# A nanobody interface with Aquimonas MlaB

The target is MlaB from Aquimonas, the STAS-domain component of the Mla ABC-type transporter that maintains outer membrane lipid asymmetry.

Target sequence: MSKAEPALRARFEAGVLQLQGRLGVDEAAQLLAETTQHAAGLQRIDLGALDDIDSAGVACLHLLQRQARAAGRTLVLQPVSPRYRAICIAHRLSID

Starting nanobody, numbered sequentially along the chain: QVQLVESGGGLVQAGDSLRLSCAASGRGFSTADMGWFRQAPGKERERVASIDGYSGSTDYADSVKGRFTISRDNAKRTLYLQMNTLKPEDTAVYYCAARVTPFLEYWGQGTQVTVSS

This is the structural model for those sequences.
């Protein structure tokens, strides 16, 4: 492991993307770049180890859900934190 | 997206050797940092060996140094773990992992290695 740790760590295993750390604007851009084109195997995003998220992070996750829905798939986000819910409400985004 | 499938596990006796393989599909294999990890029942998953995607430098846990060798064949898109002089304490599920970016890891489903005395 290098001496610098990224703010977001993500682990993809068996259709589940497990997120740990912070999902902010820089991390959201990286996550979108990696997952948008190859999302077919992604079934669930596990938010249980996510320490922090901002509006950009929520928008990223919402965009991924919209893309899955447009392709006829359901992408589950769990667990949904109070902060995630509050940001969705503030931006008039549905919570799935 | 990277998909990883491990193979080569089994039941062997102490002192035996095994060679694990991890077949990779998807982009970025030749540049990914890759490694082998193991998890015994009731224990945390621990790093066994790693290989740097750019330099090819290898690193090993102290417990396997001198006995295990990690290698990568980019033409076959396969990561290997040669395990020599196996001990009962090497019993675990062995996982292949790849890190294509600093934040994103892909993991295989694992292969069981059981070493009896």
């Amino acid at each position: 492991m290098s001496k610098a740790e990224p703010a977001l760590r993500a682990r993809f295993e068996a259709g589940v993307l497990q997120l740990q750390g912070r999902l902010g604007v820089d991390e959201a851009a990286q996550l979108l770049a990696e997952t948008t084109q190859h999302a077919a195997g992604l079934q669930r995003i596990d938010l249980g180890a996510l320490d922090d998220i901002d509006s950009a992070g929520v928008a990223c996750l919402h965009l991924l859900q919209r893309q899955a829905r447009a392709a006829g798939r359901t992408l589950v986000l769990q667990p949904v934190s109070p902060r995630y819910r509050a940001i969705c409400i503030a931006h008039r985004l549905s919570i799935d | 997206q990277v998909q990883l499938v491990e193979s080569g596990g089994g039941l062997v006796q102490a002192g035996d050797s095994l060679r694990l393989s991890c077949a990779a599909s998807g982009r970025g294999f030749s540049t990914a940092d890759m490694g082998w990890f193991r998890q015994a029942p009731g224990k945390e998953r621990e790093r066994v060996a790693s290989i740097d995607g750019y330099s090819g430098s290898t690193d090993y846990a102290d417990s396997v140094k001198g006995r295990f060798t990690i290698s990568r064949d980019n033409a076959k898109r396969t990561l290997y773990l040669q395990m020599n002089t196996l001990k009962p304490e090497d019993t675990a599920v062995y996982y292949c992992a790849a890190r294509v970016t600093p934040f994103l890891e892909y993991w295989g489903q694992g292969t069981q290695v059981t070493v009896s005395s």

The structures and binding effects described here are model predictions, and experiments might show something different.

## CDR3 between the target's strand and helix

Step 1 makes the substitution L104→H in the binder's CDR3 loop, which is predicted to render the binder less potent at binding the target. In the starting design, L104 rests against the target's strand residue A10 and helix residue E34. With histidine there is no reliable prediction of how the binder sits, so a poor fit for its polar ring is only an inference.

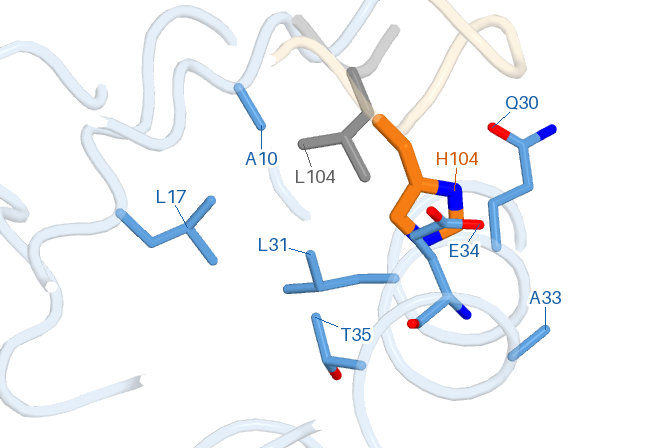
L104→H laid onto the earlier pose, with the old side chain gray, the new one orange and target residues, including A10, L17, L31 and E34, blue. These views use one predicted model apiece and draw its polar contacts as dashes; some don't hold up in repeat predictions, and the text doesn't count them.

In step 2, the T101→D/P102→L variant, predicted recognition of the target is poorer than in the starting design. These CDR3 residues originally only graze the target, T101 at E34 and P102 at P6, and the variant cannot be placed with confidence. Aspartate may repel E34, or losing proline may loosen the loop; the pair does not separate these possibilities.

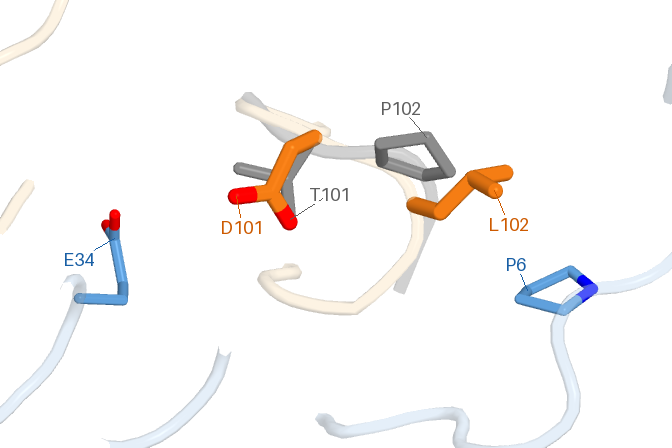
T101→D/P102→L laid onto the earlier pose, beside target P6 and E34.

Introduced into the starting design in step 3, F103→H/E105→L produces a predicted loss in binding. Binder F103 touches target P6, L8, A10, Q30, L31 and E34, while the backbone of binder E105 hydrogen-bonds to the backbones of target A10 and F12. No dependable pose emerges for the variant, so the cost could lie in side-chain packing, strand pairing or both.

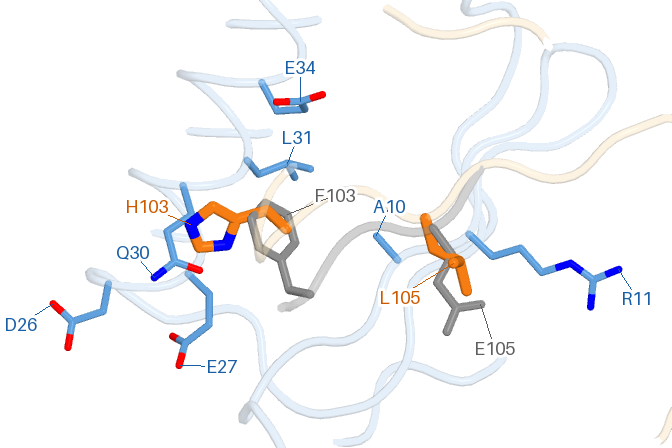
F103→H/E105→L on the earlier pose, with target residues including A10, R11, Q30 and L31.

Step 4, F103→Y/L104→S, probably impairs binding, according to the prediction. Tyrosine keeps the aromatic ring at 103, whereas serine removes most of the nonpolar side chain that meets target A10 and E34. The new contacts are uncertain, and this pair alone cannot assign the loss to either substitution.

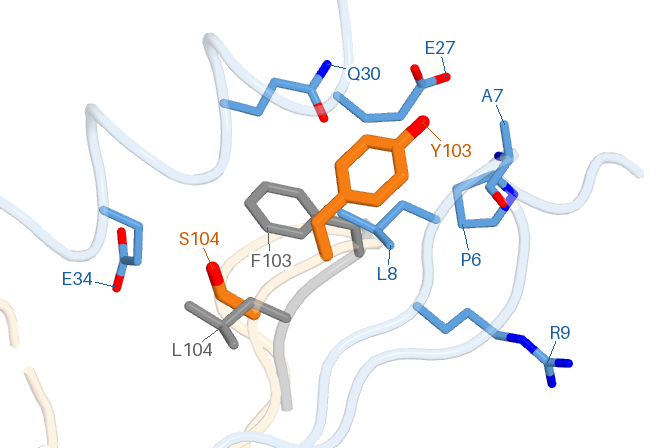
F103→Y/L104→S on the earlier pose, with target residues including P6, L8, Q30 and E34.

In step 5, L104→N is expected to render the binder less potent. Asparagine is close to leucine in size but brings a polar amide to the spot beside target A10 and E34, and the binder finds no convincing placement. This suggests that the position needs nonpolar character as well as volume.

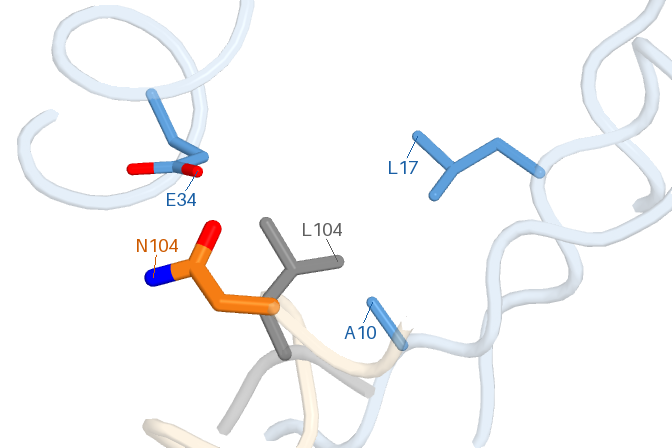
L104→N on the earlier pose, near target A10, L17 and E34.

In the P102→S/F103→L variant of step 6, computed recognition is poorer than in the starting design. Serine frees a backbone that proline restrains near target P6. Leucine is hydrophobic but lacks the broad ring with which F103 spans the target's strand and helix. With the variant's pose unresolved, either change could be responsible.

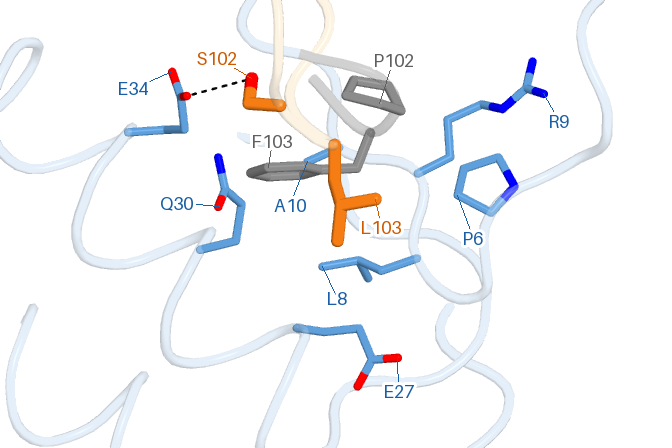
P102→S/F103→L, with target residues including P6, L8, A10, Q30 and E34.

Introduced alone in step 7, F103→S produces a loss in predicted binding. Serine is far too short to reach from target L8 across to L31 as phenylalanine does, and no trustworthy complex results. The ring's packing therefore appears to matter in its own right.

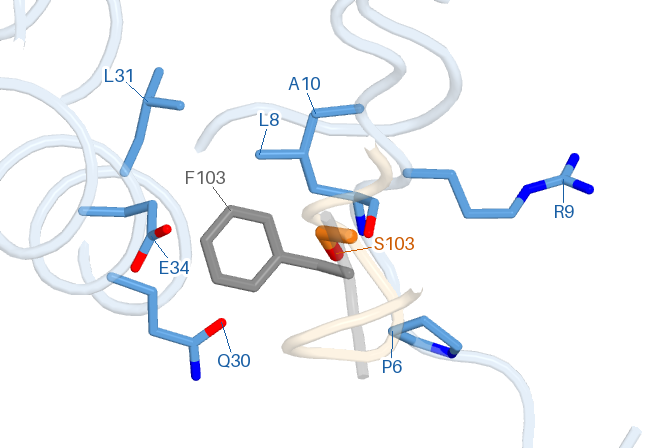
F103→S on the earlier pose, with target residues including L8, A10, L31 and E34.

## The surface around target A10 and E34

Step 8, P102→I/L104→G, probably weakens binding in the model. Glycine removes the side chain that lies against target A10 and E34, and isoleucine replaces the proline that brushes target P6. Both could also make CDR3 more flexible, but the pose is too uncertain to tell.

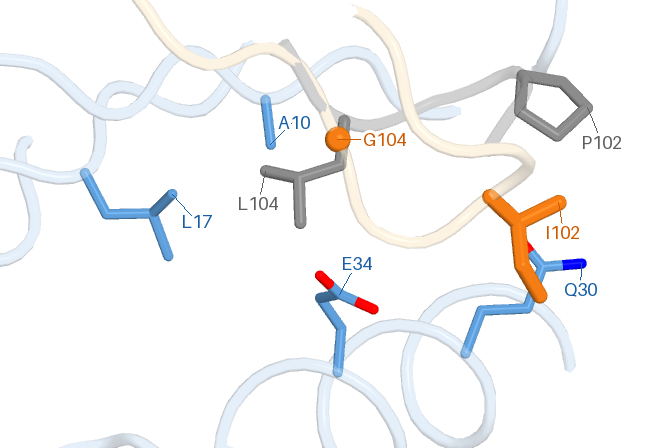
P102→I/L104→G on the earlier pose, near target A10, L17, Q30 and E34.

In step 9, L104→S is predicted to leave the binder less potent than the starting design. A small hydroxyl-bearing side chain seems a poor substitute for leucine against target A10 and E34, and the binder's position is again unclear. Serine alone could thus account for step 4, which leaves the effect of tyrosine at 103 open.

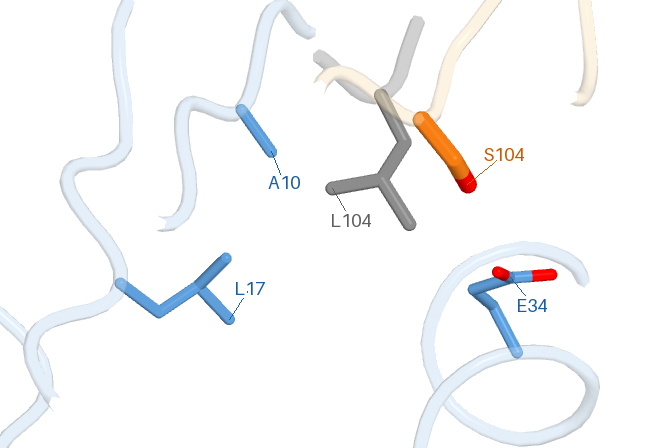
L104→S on the earlier pose, near target A10, L17 and E34.

In the L104→I/Y106→F variant of step 10, predicted recognition is greatly improved over the starting design. Where leucine meets target A10 and E34, I104 lies against L17, L31 and E34, and its backbone hydrogen-bonds to E34. Further along CDR3, F106 keeps the tyrosine's contact with target F12 and adds H38. Elsewhere, binder V2 gains packing and a backbone hydrogen bond with H38, and binder T101 gains a hydrogen bond to E34.

Isoleucine branches closer to the backbone than leucine, and phenylalanine lacks tyrosine's hydroxyl. Together they plausibly fit the target's nonpolar F12, L17 and L31 more snugly, though neither can be credited alone. Both are carried forward in the best design so far.

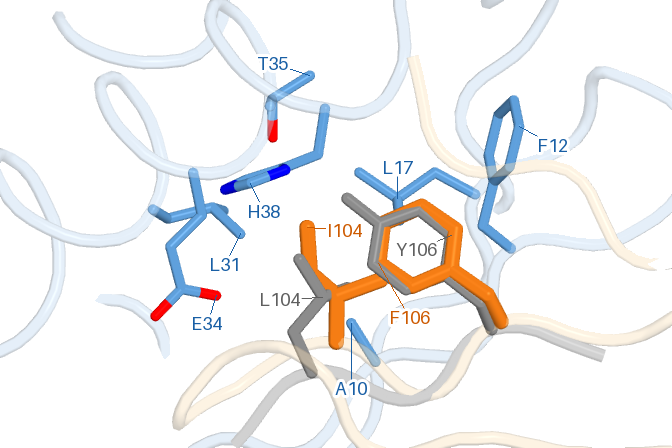
L104→I/Y106→F, with target residues including F12, L17, L31, E34 and H38.

Introduced into this new design in step 11, F103→N produces a large predicted loss in binding. F103 now contacts target L8, E27, Q30, L31 and E34, with its backbone hydrogen-bonded to A10 and E34. The variant has no reliable pose; like serine, asparagine is presumably too small and polar to cover this surface.

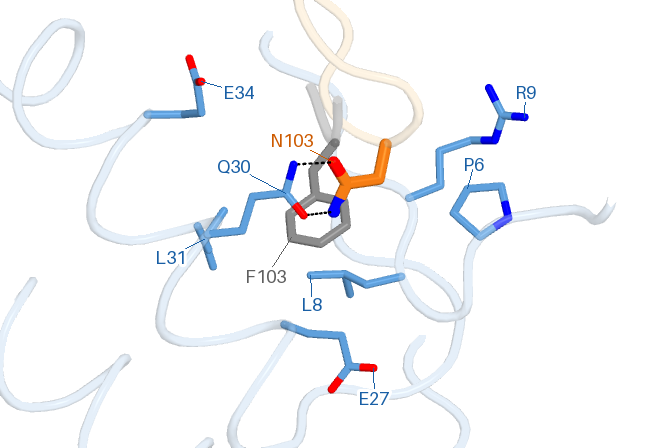
F103→N, with target residues including L8, E27, Q30, L31 and E34.

Step 12, T101→Y/I104→R, is expected to impair binding severely. Tyrosine replaces a compact threonine that hydrogen-bonds to target E34 and touches H38, while arginine puts a long, charged side chain where isoleucine meets target L17 and L31. Either might disrupt the fit, and the variant's contacts cannot be established.

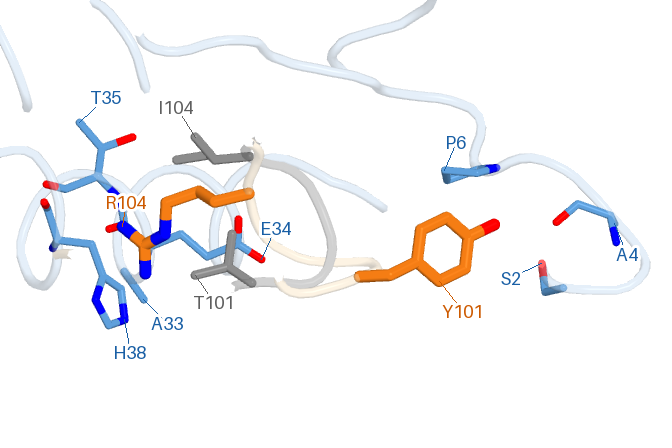
T101→Y/I104→R on the earlier pose, with target residues including P6, E34, T35 and H38.

In step 13, I104→F renders the binder much less potent in the prediction. Phenylalanine is hydrophobic, yet it yields no credible pose in place of the isoleucine nestled against target L17, L31 and E34. The site seems to select for size and shape too, and a rigid ring may not fit.

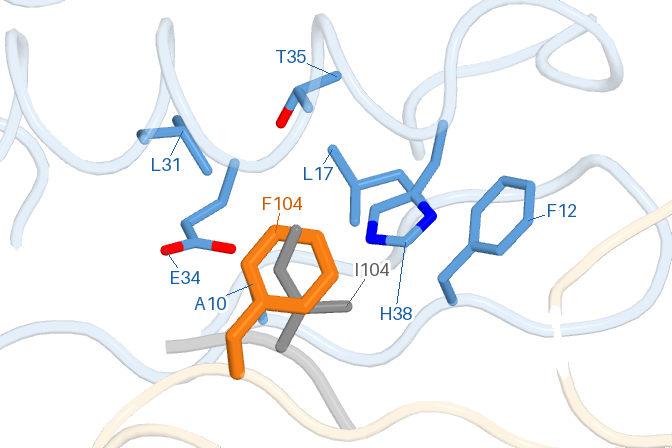
I104→F, with target residues including F12, L17, L31 and E34.

## Along the target helix

In the F103→Y variant of step 14, predicted recognition is improved over the best design so far. Y103 keeps the packing with target L8, E27, Q30, L31 and E34, retains the backbone hydrogen bonds to A10 and E34, and also reaches the target's loop residue P6. The hydroxyl probably extends the ring's reach, although it shows no hydrogen bond of its own. Y103 is carried forward with I104 and F106. The same substitution is part of the losing pair in step 4, a reason not to judge a residue from a double variant.

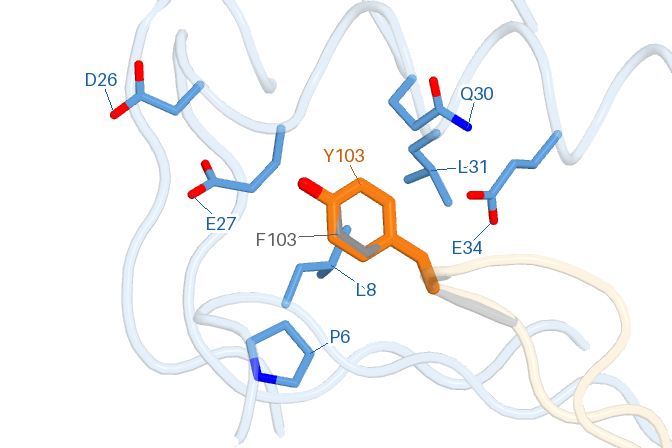
F103→Y, with target residues including P6, L8, E27, Q30, L31 and E34.

Introduced into that design in step 15, T101→H/P102→Q produces a large loss in computed binding. Binder T101 holds target E34 and H38, and P102 skims Q30 and E34, but neither replacement keeps a lasting contact. The binder shifts, so that its V2 loses packing with target H38 and its Y103 with L31 and E34. One or both original residues may help position the loop against the helix.

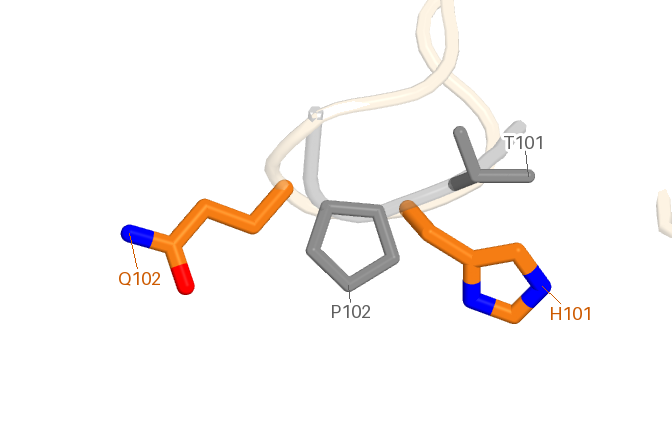
T101→H/P102→Q with the old binder laid onto the new pose and no target residue close enough to draw.

Step 16 makes I104→F with Y103 now present, and the prediction is that it probably impairs binding greatly. Isoleucine's defined seat against target L17, L31 and E34 again gives way to an uncertain pose. The same result in two backgrounds supports the idea that the ring is too bulky here.

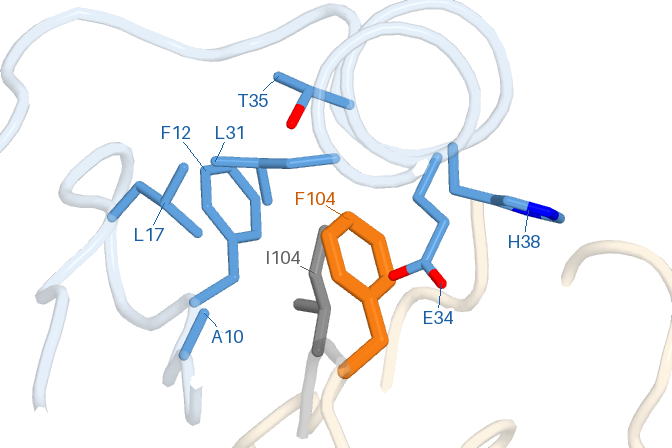
I104→F on the earlier pose, with target residues including F12, L17, L31 and E34.

## CDR2 and the CDR3 backbone

In step 17, T58→P is predicted to render the binder neither appreciably more nor less potent. Position 58 lies in CDR2, and neither threonine nor proline there makes a persistent contact with the target, which likely explains the indifference. The best design so far keeps T58.

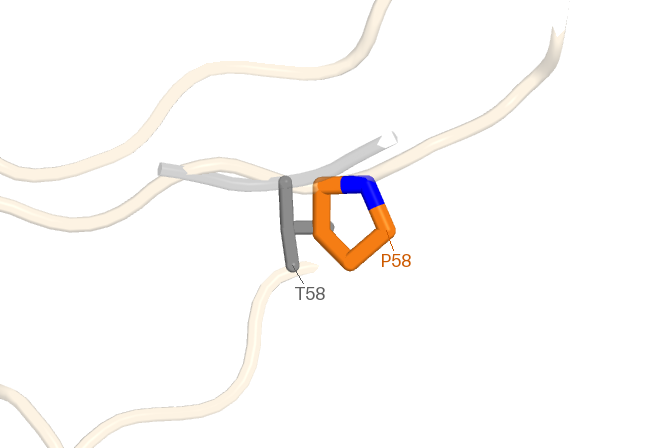
T58→P, with no target residue close enough to draw.

In the P102→G variant of step 18, modelled recognition is far poorer than in the best design so far. Proline's faint contacts with target Q30 and E34 do not explain so large an effect, and the variant cannot be placed reliably. Proline restricts the backbone and glycine frees it, so P102 may serve mainly to hold CDR3 in shape.

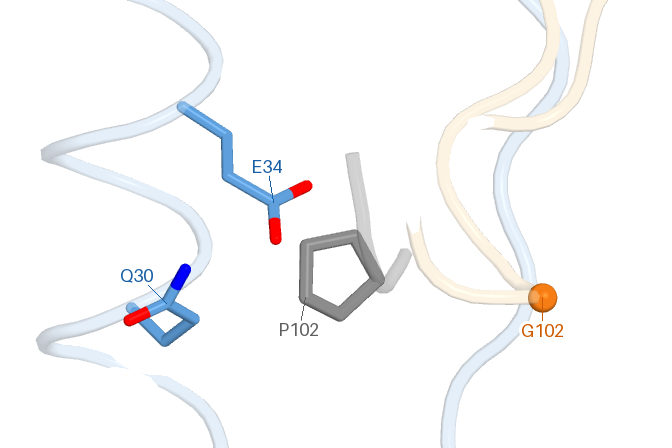
P102→G on the earlier pose, beside target Q30 and E34.

Introduced into the best design so far in step 19, E105→L produces a large predicted loss in binding. The backbone of E105 pairs with target A10 and F12, whereas L105 pairs with L8 and A10, two residues along the strand, and rests against target E5, P6 and R9. In the shifted pose, binder R99, Y103 and I104 gain contacts with target P6, D26 and Q30, respectively. However, binder V2 loses its hold on H38, and binder R45 its salt bridge with E13. Leucine may favor a competing alignment whose new contacts do not repay those lost.

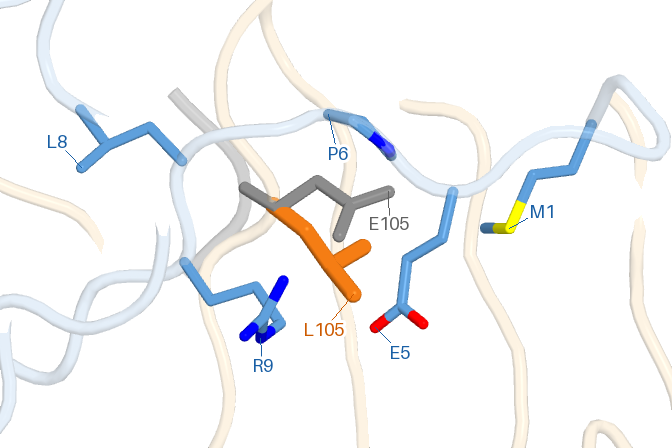
E105→L with the old binder laid onto the new pose, near target M1, E5, P6, L8 and R9.

## The interface as a whole

The best design overall is F103→Y/L104→I/Y106→F, from step 14. It is predicted to bind far better than the starting nanobody, with moderate confidence in the modelled interface.

Final sequence: QVQLVESGGGLVQAGDSLRLSCAASGRGFSTADMGWFRQAPGKERERVASIDGYSGSTDYADSVKGRFTISRDNAKRTLYLQMNTLKPEDTAVYYCAARVTPYIEFWGQGTQVTVSS

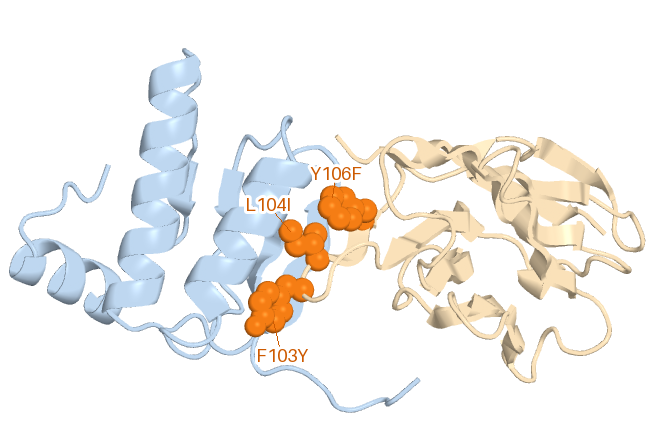
The final complex, with the target pale blue, the binder pale orange and the side chains of F103→Y/L104→I/Y106→F as orange spheres.

The predictions favor a binder whose CDR3 pairs with the target's strand while packing against its helix. The backbones of binder Y103, E105 and W107 hydrogen-bond to target A10 and F12, while T101 and the backbones of Y103 and I104 engage target E34. The framework also contributes, with V2 against target H38, R45 in a salt bridge with E13, and W107 against R11 and E13.

Among the binder's side chains, the predictions favor a large aromatic ring at 103, with tyrosine ahead of phenylalanine. At 104 they favor a medium-sized aliphatic residue, best as isoleucine together with phenylalanine at 106. They also favor keeping proline at 102, glutamate at 105 and, less certainly because it is only changed in pairs, threonine at 101. The choices to avoid are small polar residues at 103, polar or bulky ones at 104, glycine at 102 and leucine at 105, where a change can cost predicted binding even though the original contacts are made through the backbone.